The starting design was a 69-residue minibinder modelled against UPF0102 protein B5F73_01720 from Olsenella.

Target sequence: MCEVCLEVPVDSTRVGERWRVDPHELGRRGEAVAQRSLLARGWQVLGKNWRTGFGEVDIIAIDPDARLGTVSLIEVKTRLEGDDGEEILPEMAVDDRRQRRYLNAANLFLQANDWASVVRFDVIAITVSKDGVAHLHHVKDAYGIDG

Starting design: SRRKRRIRKILKKLRYLYVRIVDMLEDLLYDAEKKGEKGKEAVKAIKKMIESMDEIFTKIFKFLNKLLQ

The predicted pose of the binder on its target:
Amino acid sequence: MCEVCLEVPVDSTRVGERWRVDPHELGRRGEAVAQRSLLARGWQVLGKNWRTGFGEVDIIAIDPDARLGTVSLIEVKTRLEGDDGEEILPEMAVDDRRQRRYLNAANLFLQANDWASVVRFDVIAITVSKDGVAHLHHVKDAYGIDG
Amino acid sequence: SRRKRRIRKILKKLRYLYVRIVDMLEDLLYDAEKKGEKGKEAVKAIKKMIESMDEIFTKIFKFLNKLLQ
Repeated sequence: MCEVCLEVPVDSTRVGERWRVDPHELGRRGEAVAQRSLLARGWQVLGKNWRTGFGEVDIIAIDPDARLGTVSLIEVKTRLEGDDGEEILPEMAVDDRRQRRYLNAANLFLQANDWASVVRFDVIAITVSKDGVAHLHHVKDAYGIDG
Repeated sequence: SRRKRRIRKILKKLRYLYVRIVDMLEDLLYDAEKKGEKGKEAVKAIKKMIESMDEIFTKIFKFLNKLLQ
């Protein structure tokens, strides 16, 4: 299920107050943590917040362990512990509309980038605990899991 | 090998440090953005500091990850 699990500290004095009242900031900070986690793991980040006619892709990146020509389209989901602490981890959060959106984005990406031959879909799930630790779970090939 | 294990340990510590430092800068950026026009110069300076941190650590991570290959 989880291929990469990370613990990243955040400023605990601000977790419960700032992020509870500003969910847009929670999402932005989660995407920033995810991006920097990828960079630290040797990934090459090609783009962020790529807007297509089919929706927005949070991160576009190359996994250094993947075969040449593979690009990952990555969705980042961030939430605070205590609301729905169990639901952010399961791949069951992926629905048909999101999968179709990513497949359409993948076709657009492949048409524009002849170096790419395979598109992989990943989910990075981040749960920020009450004690100020972000737990990051990177699920590789999340939309291709035995559906 | 023992050398690669040591490099992985260093990478883990540097990743922790990198994300922590940038997270503190992101807090400062958020506070500066809330000040609107009065925080405009601080926003510019903090964004530049974040860019510099990303550039420096990207080079460090690229080098160290190459040693693991």

The binder sat mainly on its first helix. At one end, its Arg15, Tyr16 and Val19 lay against target Ala40, Pro9 and Val8, respectively, while its Tyr18 and Val22 met target Arg36. Further along, binder Asp23, Glu26, Asp27 and Asp31 formed salt bridges with a basic patch made of target Arg18, Arg28, Arg29 and Arg36. From the second helix, binder Asp54 paired with target Arg36, and binder Phe61 rested on target Ala40.

All structures and binding changes described here were computed, not measured. Each trial mutated the best binder so far, called the reference, and was compared with it.

Trial 1 was p.Tyr30His + p.Phe61Ile. Tyr30 had lain against target Arg18 and Glu25 and hydrogen-bonded to target Asp22, while Phe61 had covered target Ala40. The variant was predicted to bind worse and was dropped. It could not be placed reliably on the target, so its contacts were unknown. Both replacements were smaller and may have covered too little surface.

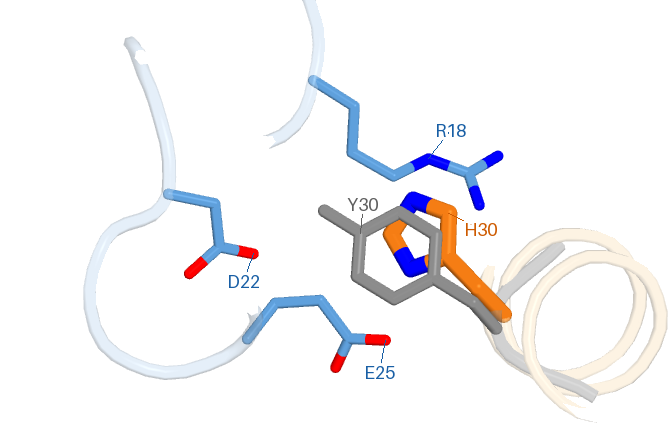
The p.Tyr30His variant laid onto the reference pose, with the old side chain gray, the new one orange, and target Arg18, Asp22 and Glu25 blue. Dashes in these pictures mark polar contacts in a single prediction; the discussion ignores those that don't recur across predictions.

Trial 2 made p.Arg15Gln + p.Glu26Asp in the first helix. Arg15 had touched target Ala40, and Glu26 had bridged target Arg28 and Arg36 while leaning on Arg29. Predicted affinity increased greatly, and the variant became the reference. Gln15 contacted target Val10 and Ala40 and hydrogen-bonded to target Ser37. Asp26 kept target Arg28 and Arg29 but lost the bridge to Arg36. Binder Val19, Arg20 and Phe61 gained packing too. A neutral amide plausibly suited this arginine-rich surface better than another positive charge, though the two mutations were not tested apart.

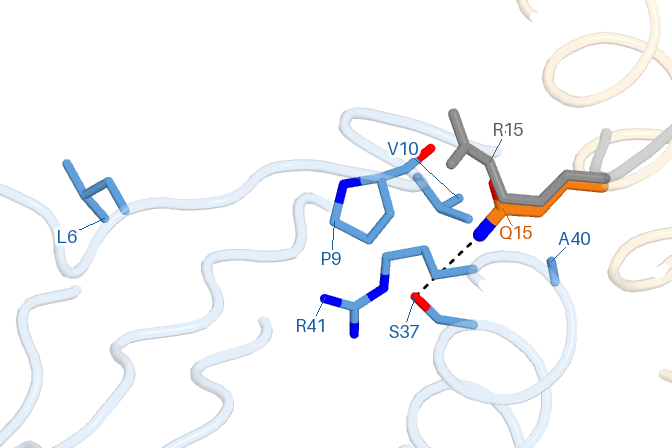
Binder p.Arg15Gln with target Val10, Ser37, Ala40 and Arg41.

Trial 3 combined p.Leu11Met + p.Asn65Met. Leu11, in the first helix, had only grazed target Ala40. Asn65, in the second, had hydrogen-bonded to that residue's backbone and touched target Gly42. Predicted binding was much weaker, and the reference stayed. No dependable pose emerged. A methionine side chain could not have replaced the amide's hydrogen bond, which was one possible cause.

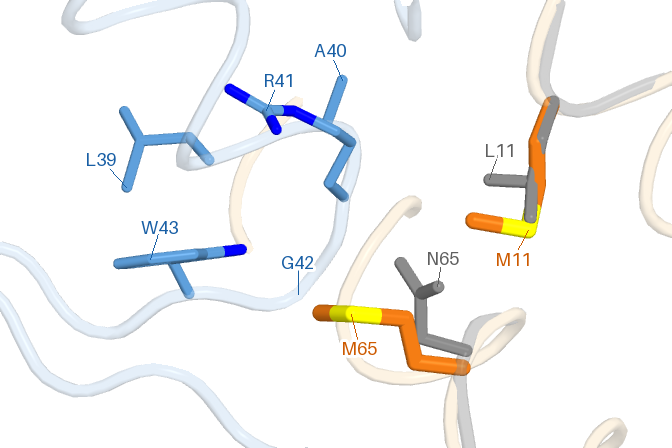
The p.Leu11Met + p.Asn65Met variant laid onto the reference pose, near target Leu39, Ala40, Arg41 and Gly42.

In trial 4, p.Leu11Pro changed only the leucine at the edge of target Ala40. The variant scored far below the reference. Its position on the target was uncertain. So slight a contact hardly explained the loss, and more likely proline, which lacks a backbone amide hydrogen, disturbed the first helix.

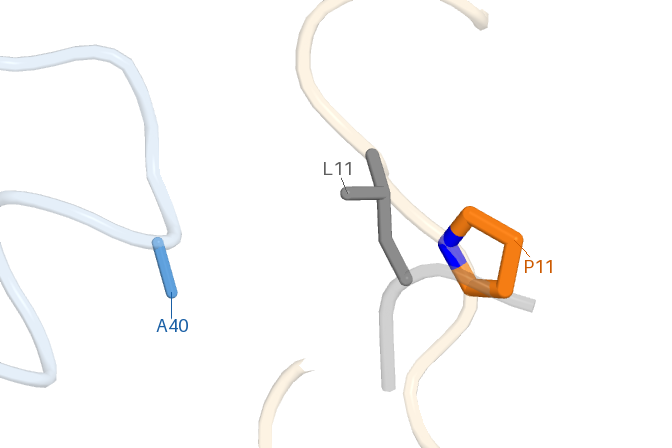
Binder p.Leu11Pro beside target Ala40.

Trial 5 introduced p.Ile50Asn in the second helix, where the isoleucine had just brushed target Arg36. The mutation was expected to hurt badly and was discarded. The model gave no trustworthy arrangement of the complex. Asparagine is polar and a poor helix former, so the damage may have been to the binder's own fold.

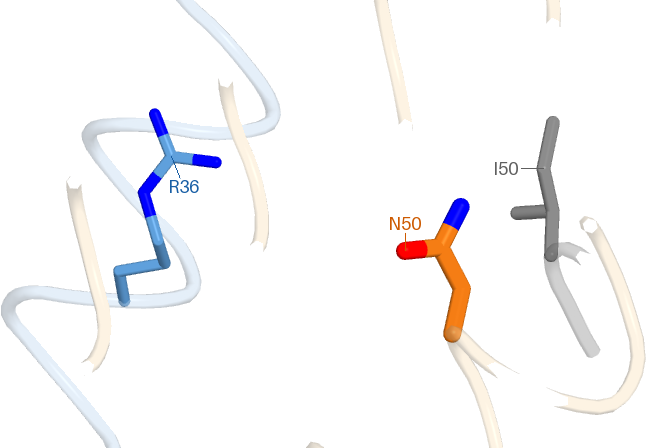
Binder p.Ile50Asn beside target Arg36.

Trial 6 was p.Asp23Glu. In the reference, Asp23 had touched target Val15, hydrogen-bonded to target Trp19 and the Gly16 backbone, and held target Arg29 through a salt bridge and a backbone hydrogen bond. Predicted affinity decreased sharply, so aspartate stayed. The new contacts could not be assigned. Since the charge was unchanged, the extra methylene probably put the carboxylate out of register with its partners.

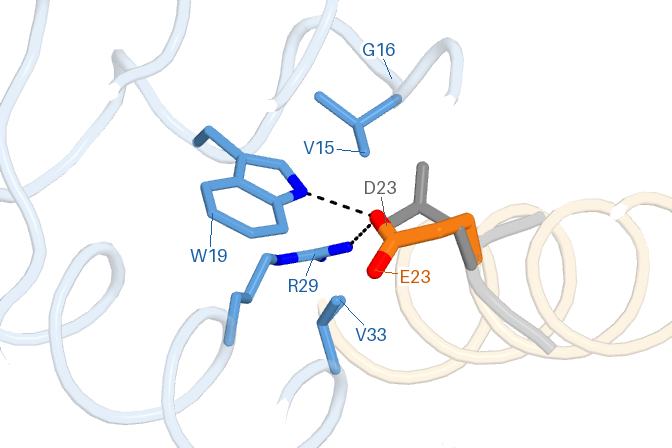
Binder p.Asp23Glu among target Val15, Gly16, Trp19 and Arg29.

Trial 7 paired p.Tyr30Glu + p.Asn65Glu. Tyr30 had rested on target Arg18 and Glu25, and Asn65 had engaged target Gly42 and the Ala40 backbone. The variant was predicted to bind far worse and was set aside. It found no convincing pose. Although the target surface was basic, Glu30 may have been repelled by target Glu25, and a charged Glu65 could not have donated a hydrogen bond.

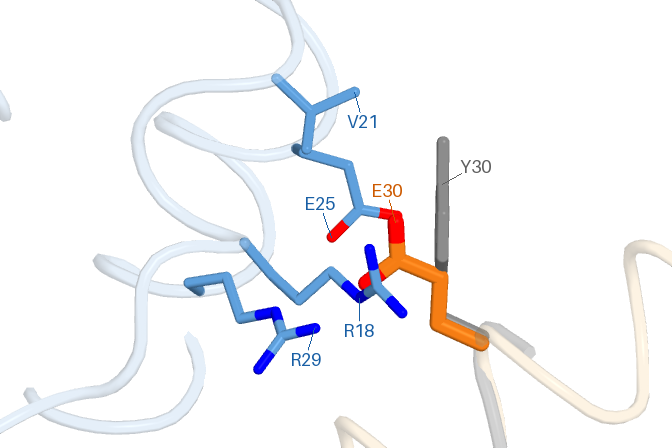
Binder p.Tyr30Glu laid onto the reference pose, with target Arg18, Val21, Glu25 and Arg29.

Trial 8 tested p.Tyr16His + p.Asp23Glu. Tyr16 had contacted target Thr13, and Asp23 had sat among target Val15, Gly16, Trp19 and Arg29. The pair scored far below the reference. Its placement was unresolved. Glu23 alone had already produced a large loss, so little could be inferred about His16.

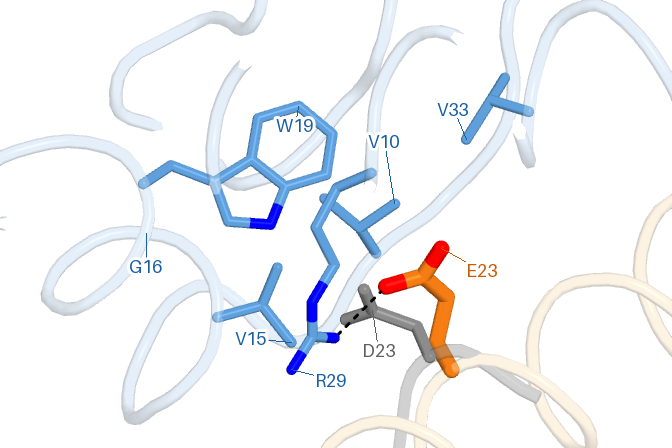
Binder p.Asp23Glu with target Val10, Val15, Gly16, Trp19 and Arg29.

Trial 9, p.Val22Gly, removed a first-helix side chain that had pressed against target Arg36. Predicted binding was much stronger, and this became the reference. Gly22 scarcely reached target Arg36, but binder Asp26 gained a salt bridge to that arginine and binder Val19 packed against it. Binder Gln15 traded its hydrogen bond with target Ser37 for one with the Ala40 backbone. Glycine usually destabilizes a helix, but here the room it left for the arginine apparently outweighed that cost.

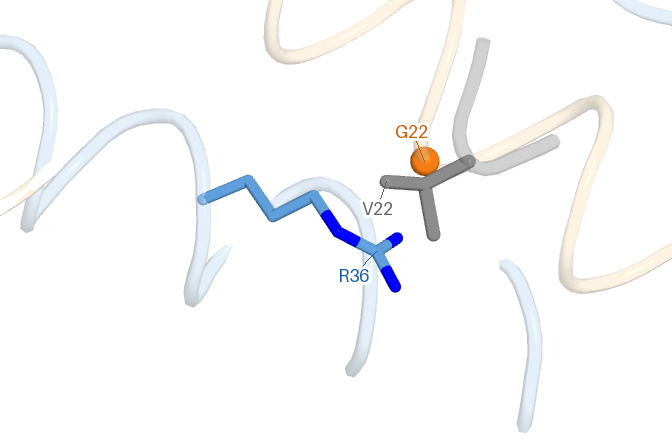
Binder p.Val22Gly beside target Arg36.

Trial 10 made p.Gln15Leu + p.Ile50Leu. Gln15 had touched target Val10 and Ala40 and bonded to the latter's backbone, while Ile50 had lain just within reach of target Arg36. Predicted affinity decreased greatly, and neither mutation was kept. Leu15 still met target Ala40 but made no hydrogen bond, and Leu50 remained peripheral. The binder shifted, its Val19 moving from target Thr13 and Val33 to Val8. Loss of the polar anchor was a plausible cause, though altered internal packing at position 50 could have contributed.

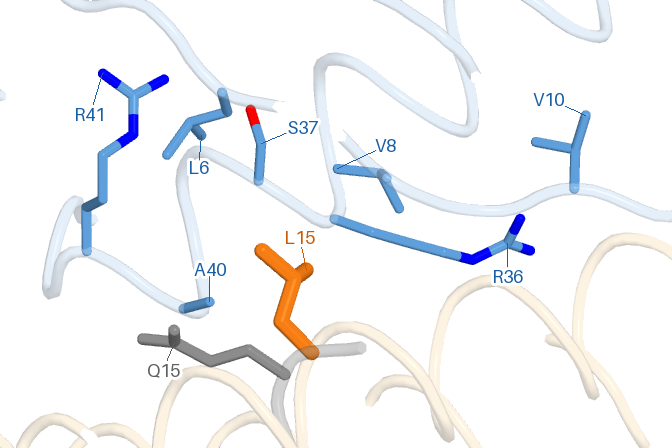
Binder p.Gln15Leu with target Val8, Val10, Ser37 and Ala40.

Trial 11 was p.Asp26Glu + p.Asp27Asn. Asp26 had bridged to target Arg36 and touched Arg29, while Asp27 had bridged to target Arg29 and touched Arg18. The combination was expected to hurt, and the reference stood. Glu26 added a salt bridge to target Arg28, but Asn27 only contacted target Val15. The pose shifted, and binder Gln15 and Asp23 lost hydrogen bonds to target Ala40 and Trp19, respectively. The added bridge seemingly could not offset these losses and the missing charge at position 27.

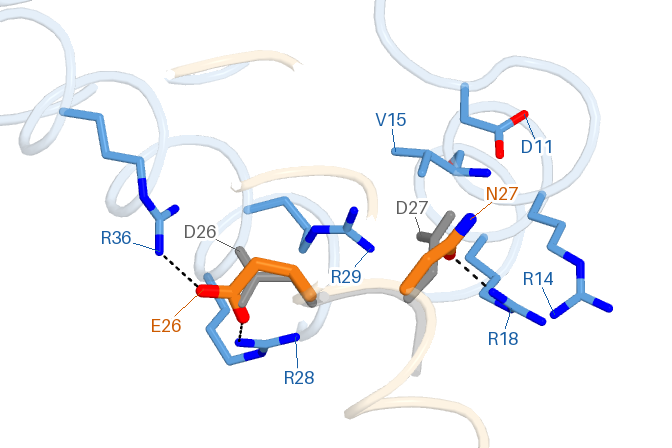
Binder p.Asp26Glu + p.Asp27Asn with target Val15, Arg18, Arg28, Arg29 and Arg36.

In trial 12, p.Asp27Glu + p.Asp31Tyr replaced aspartates that had formed salt bridges with target Arg29 and Arg18, respectively. The variant scored far below the reference. Glu27 paired with both arginines, whereas Tyr31 only skimmed target Arg14 and Arg18. Binder Val19 and Tyr30 also lost some packing. Exchanging a charged partner for a little-used ring may have been the cost, although the longer acid could not be cleared of blame.

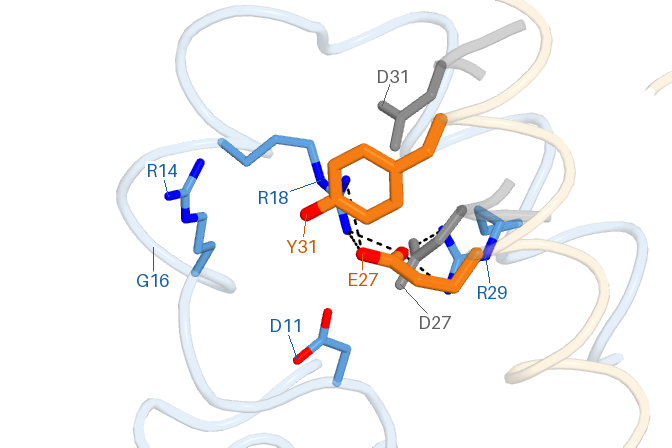
Binder p.Asp27Glu + p.Asp31Tyr with target Arg14, Arg18 and Arg29.

Trial 13 combined p.Tyr18Gly + p.Asp54Leu. Both old residues had met target Arg36, the tyrosine through packing and the aspartate through a salt bridge. Predicted binding was far weaker, and the pair was rejected. No reliable complex was obtained. The arginine had presumably lost both a supporting surface and a countercharge, and another glycine may have loosened the first helix.

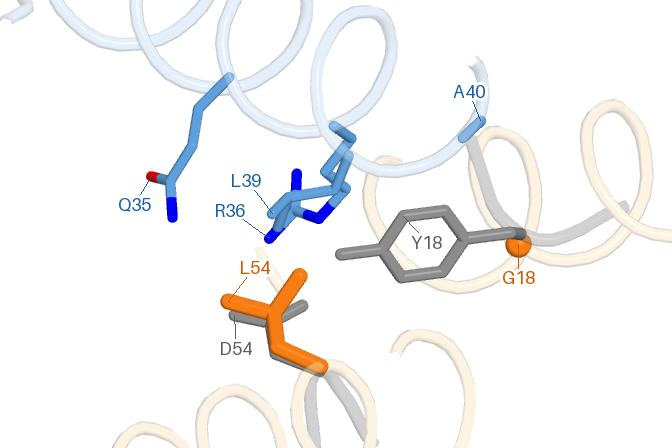
The p.Tyr18Gly + p.Asp54Leu variant laid onto the reference pose, with target Gln35, Arg36, Leu39 and Ala40.

Trial 14 tested p.Asp23Thr + p.Phe61Trp. Asp23 had engaged target Val15, Trp19 and Arg29, and Phe61 had lain on target Ala40. The variant was predicted to bind much worse and was not retained. Thr23 touched only target Val10, Trp61 stayed on target Ala40, and binder Asp54 lost its bridge to target Arg36. The likeliest explanation was that neutral threonine gave up the polar network while the larger ring found no new partner.

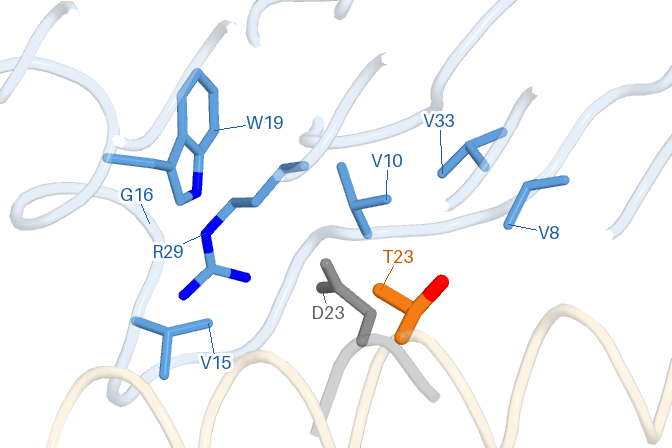
Binder p.Asp23Thr with target Val10, Val15, Trp19 and Arg29.

Trial 15 made p.Val19Phe + p.Asn65Tyr. Val19 had contacted target Thr13, Val33 and Arg36, while Asn65 by then only brushed target Ala40 and Gly42. Predicted affinity increased, and the variant became the reference. Phe19 spread across target Val8, Pro9, Arg36, Ser37 and Ala40. Tyr65 hydrogen-bonded to the target's Ala40 backbone and lay against its Arg41 and Gly42. As the pose shifted, binder Tyr16 and Arg20 reached target Pro9, and binder Asp23 left target Val15 and Trp19 for Val10. The rings probably filled the surface more fully, but their separate shares were unknown.

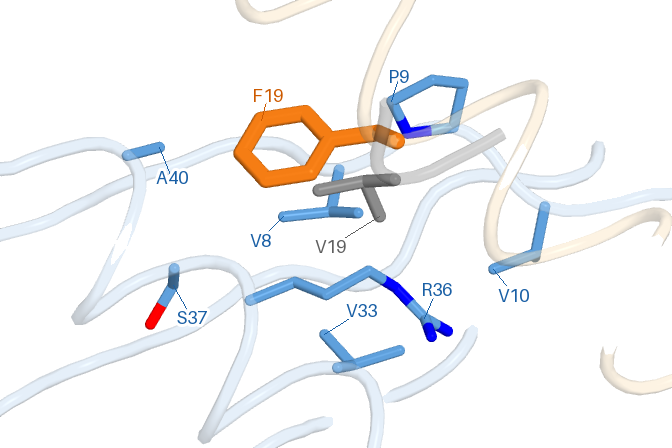
Binder p.Val19Phe with target Val8, Pro9, Arg36, Ser37 and Ala40.

Trial 16 was p.Tyr18Gly + p.Tyr65Arg. Tyr18 had supported target Arg36, and Tyr65 had engaged target Ala40, Arg41 and Gly42. This pair scored below the reference. Gly18 hardly met target Arg36, while Arg65 kept the backbone bond and the contact with target Arg41 but lost Gly42. The binder shifted, giving up packing on target Val8 and Pro9. A more flexible helix or a positive charge beside target Arg41 could each have contributed.

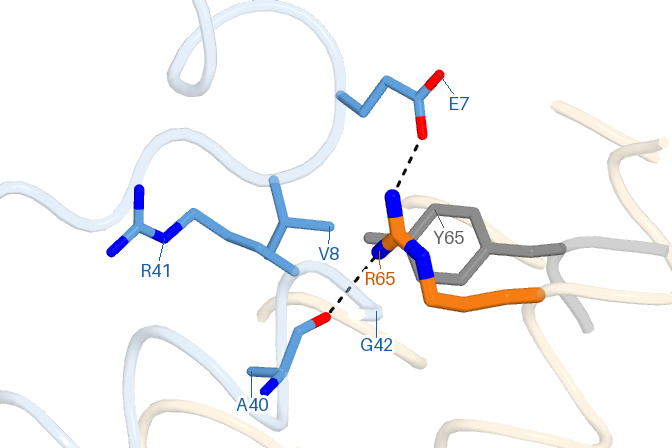
Binder p.Tyr65Arg with target Ala40, Arg41 and Gly42.

Trial 17 paired p.Gln15Leu + p.Asp27Ala. Gln15 had bonded to the target's Ala40 backbone. Asp27 had bridged target Arg18 and Arg29 and touched Arg14, while sitting near the like charge of target Asp11. Predicted binding was weaker, so the reference held. Leu15 and Ala27 made only glancing contact with target Ala40 and Arg29, respectively. Any relief from repulsion appeared too small to repay the lost polar interactions.

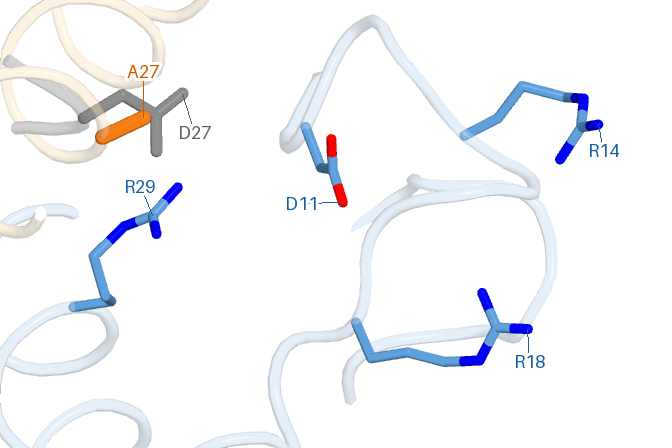
Binder p.Asp27Ala with target Asp11, Arg14, Arg18 and Arg29.

In trial 18, p.Phe19Met replaced the ring that had spanned target Val8, Pro9, Arg36, Ser37 and Ala40. The mutation was expected to hurt and was dropped. Met19 gained target Val33 but lost Pro9 and Ala40. Although binder Asp27 and Tyr30 picked up polar contacts, the flexible chain probably fitted this patch less well than a broad, rigid ring.

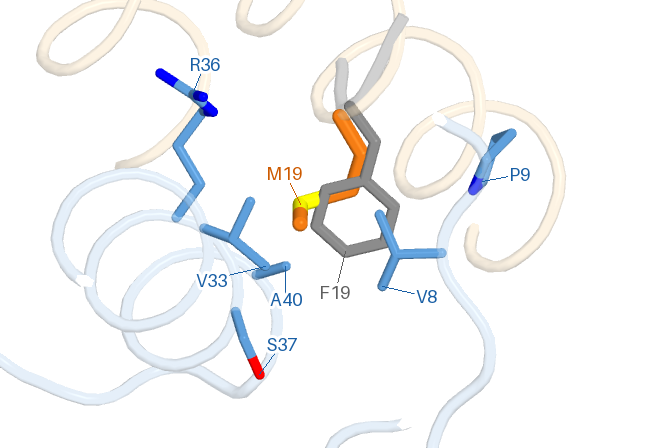
Binder p.Phe19Met with target Val8, Pro9, Val33, Arg36, Ser37 and Ala40.

The best design overall came from trial 15 and carried p.Arg15Gln + p.Val19Phe + p.Val22Gly + p.Glu26Asp + p.Asn65Tyr. It was predicted to bind far better than the start, and its interface was modelled with confidence.

Final design: SRRKRRIRKILKKLQYLYFRIGDMLDDLLYDAEKKGEKGKEAVKAIKKMIESMDEIFTKIFKFLYKLLQ

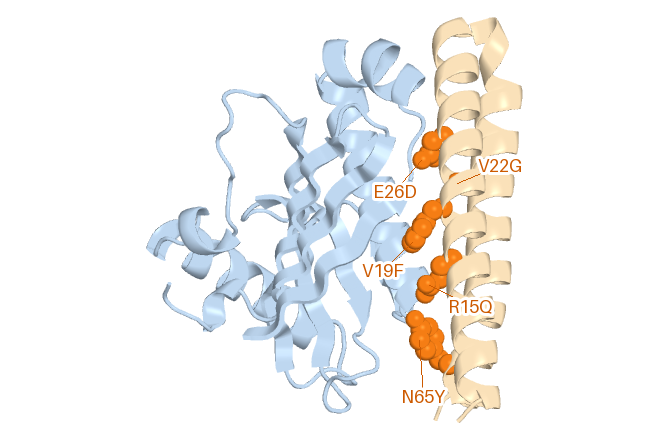
The whole final complex, with the target pale blue, the binder pale orange, and the side chains that differ from the start as orange spheres.

The predictions favored a binder whose first helix offered short acids to the target's arginines, with aspartate at positions 23, 26, 27 and 31. The evidence was clearest for Asp23, where even glutamate was costly. They also favored glycine at binder position 22, apparently to leave room for target Arg36, and phenylalanine at 19 to cover the patch around target Val8, Pro9 and Ala40. Binder Gln15 and Tyr65 supplied neutral hydrogen-bonding groups to the target's Ala40 backbone, though support for them came only from paired mutations. The same caution applied to keeping binder Asp54 and the rings of Tyr18, Tyr30 and Phe61. The predictions disfavored neutralizing the acidic stripe, adding acids at binder positions 30 and 65 together, and placing proline at 11 or asparagine at 50, where residues with little target contact probably helped maintain the fold.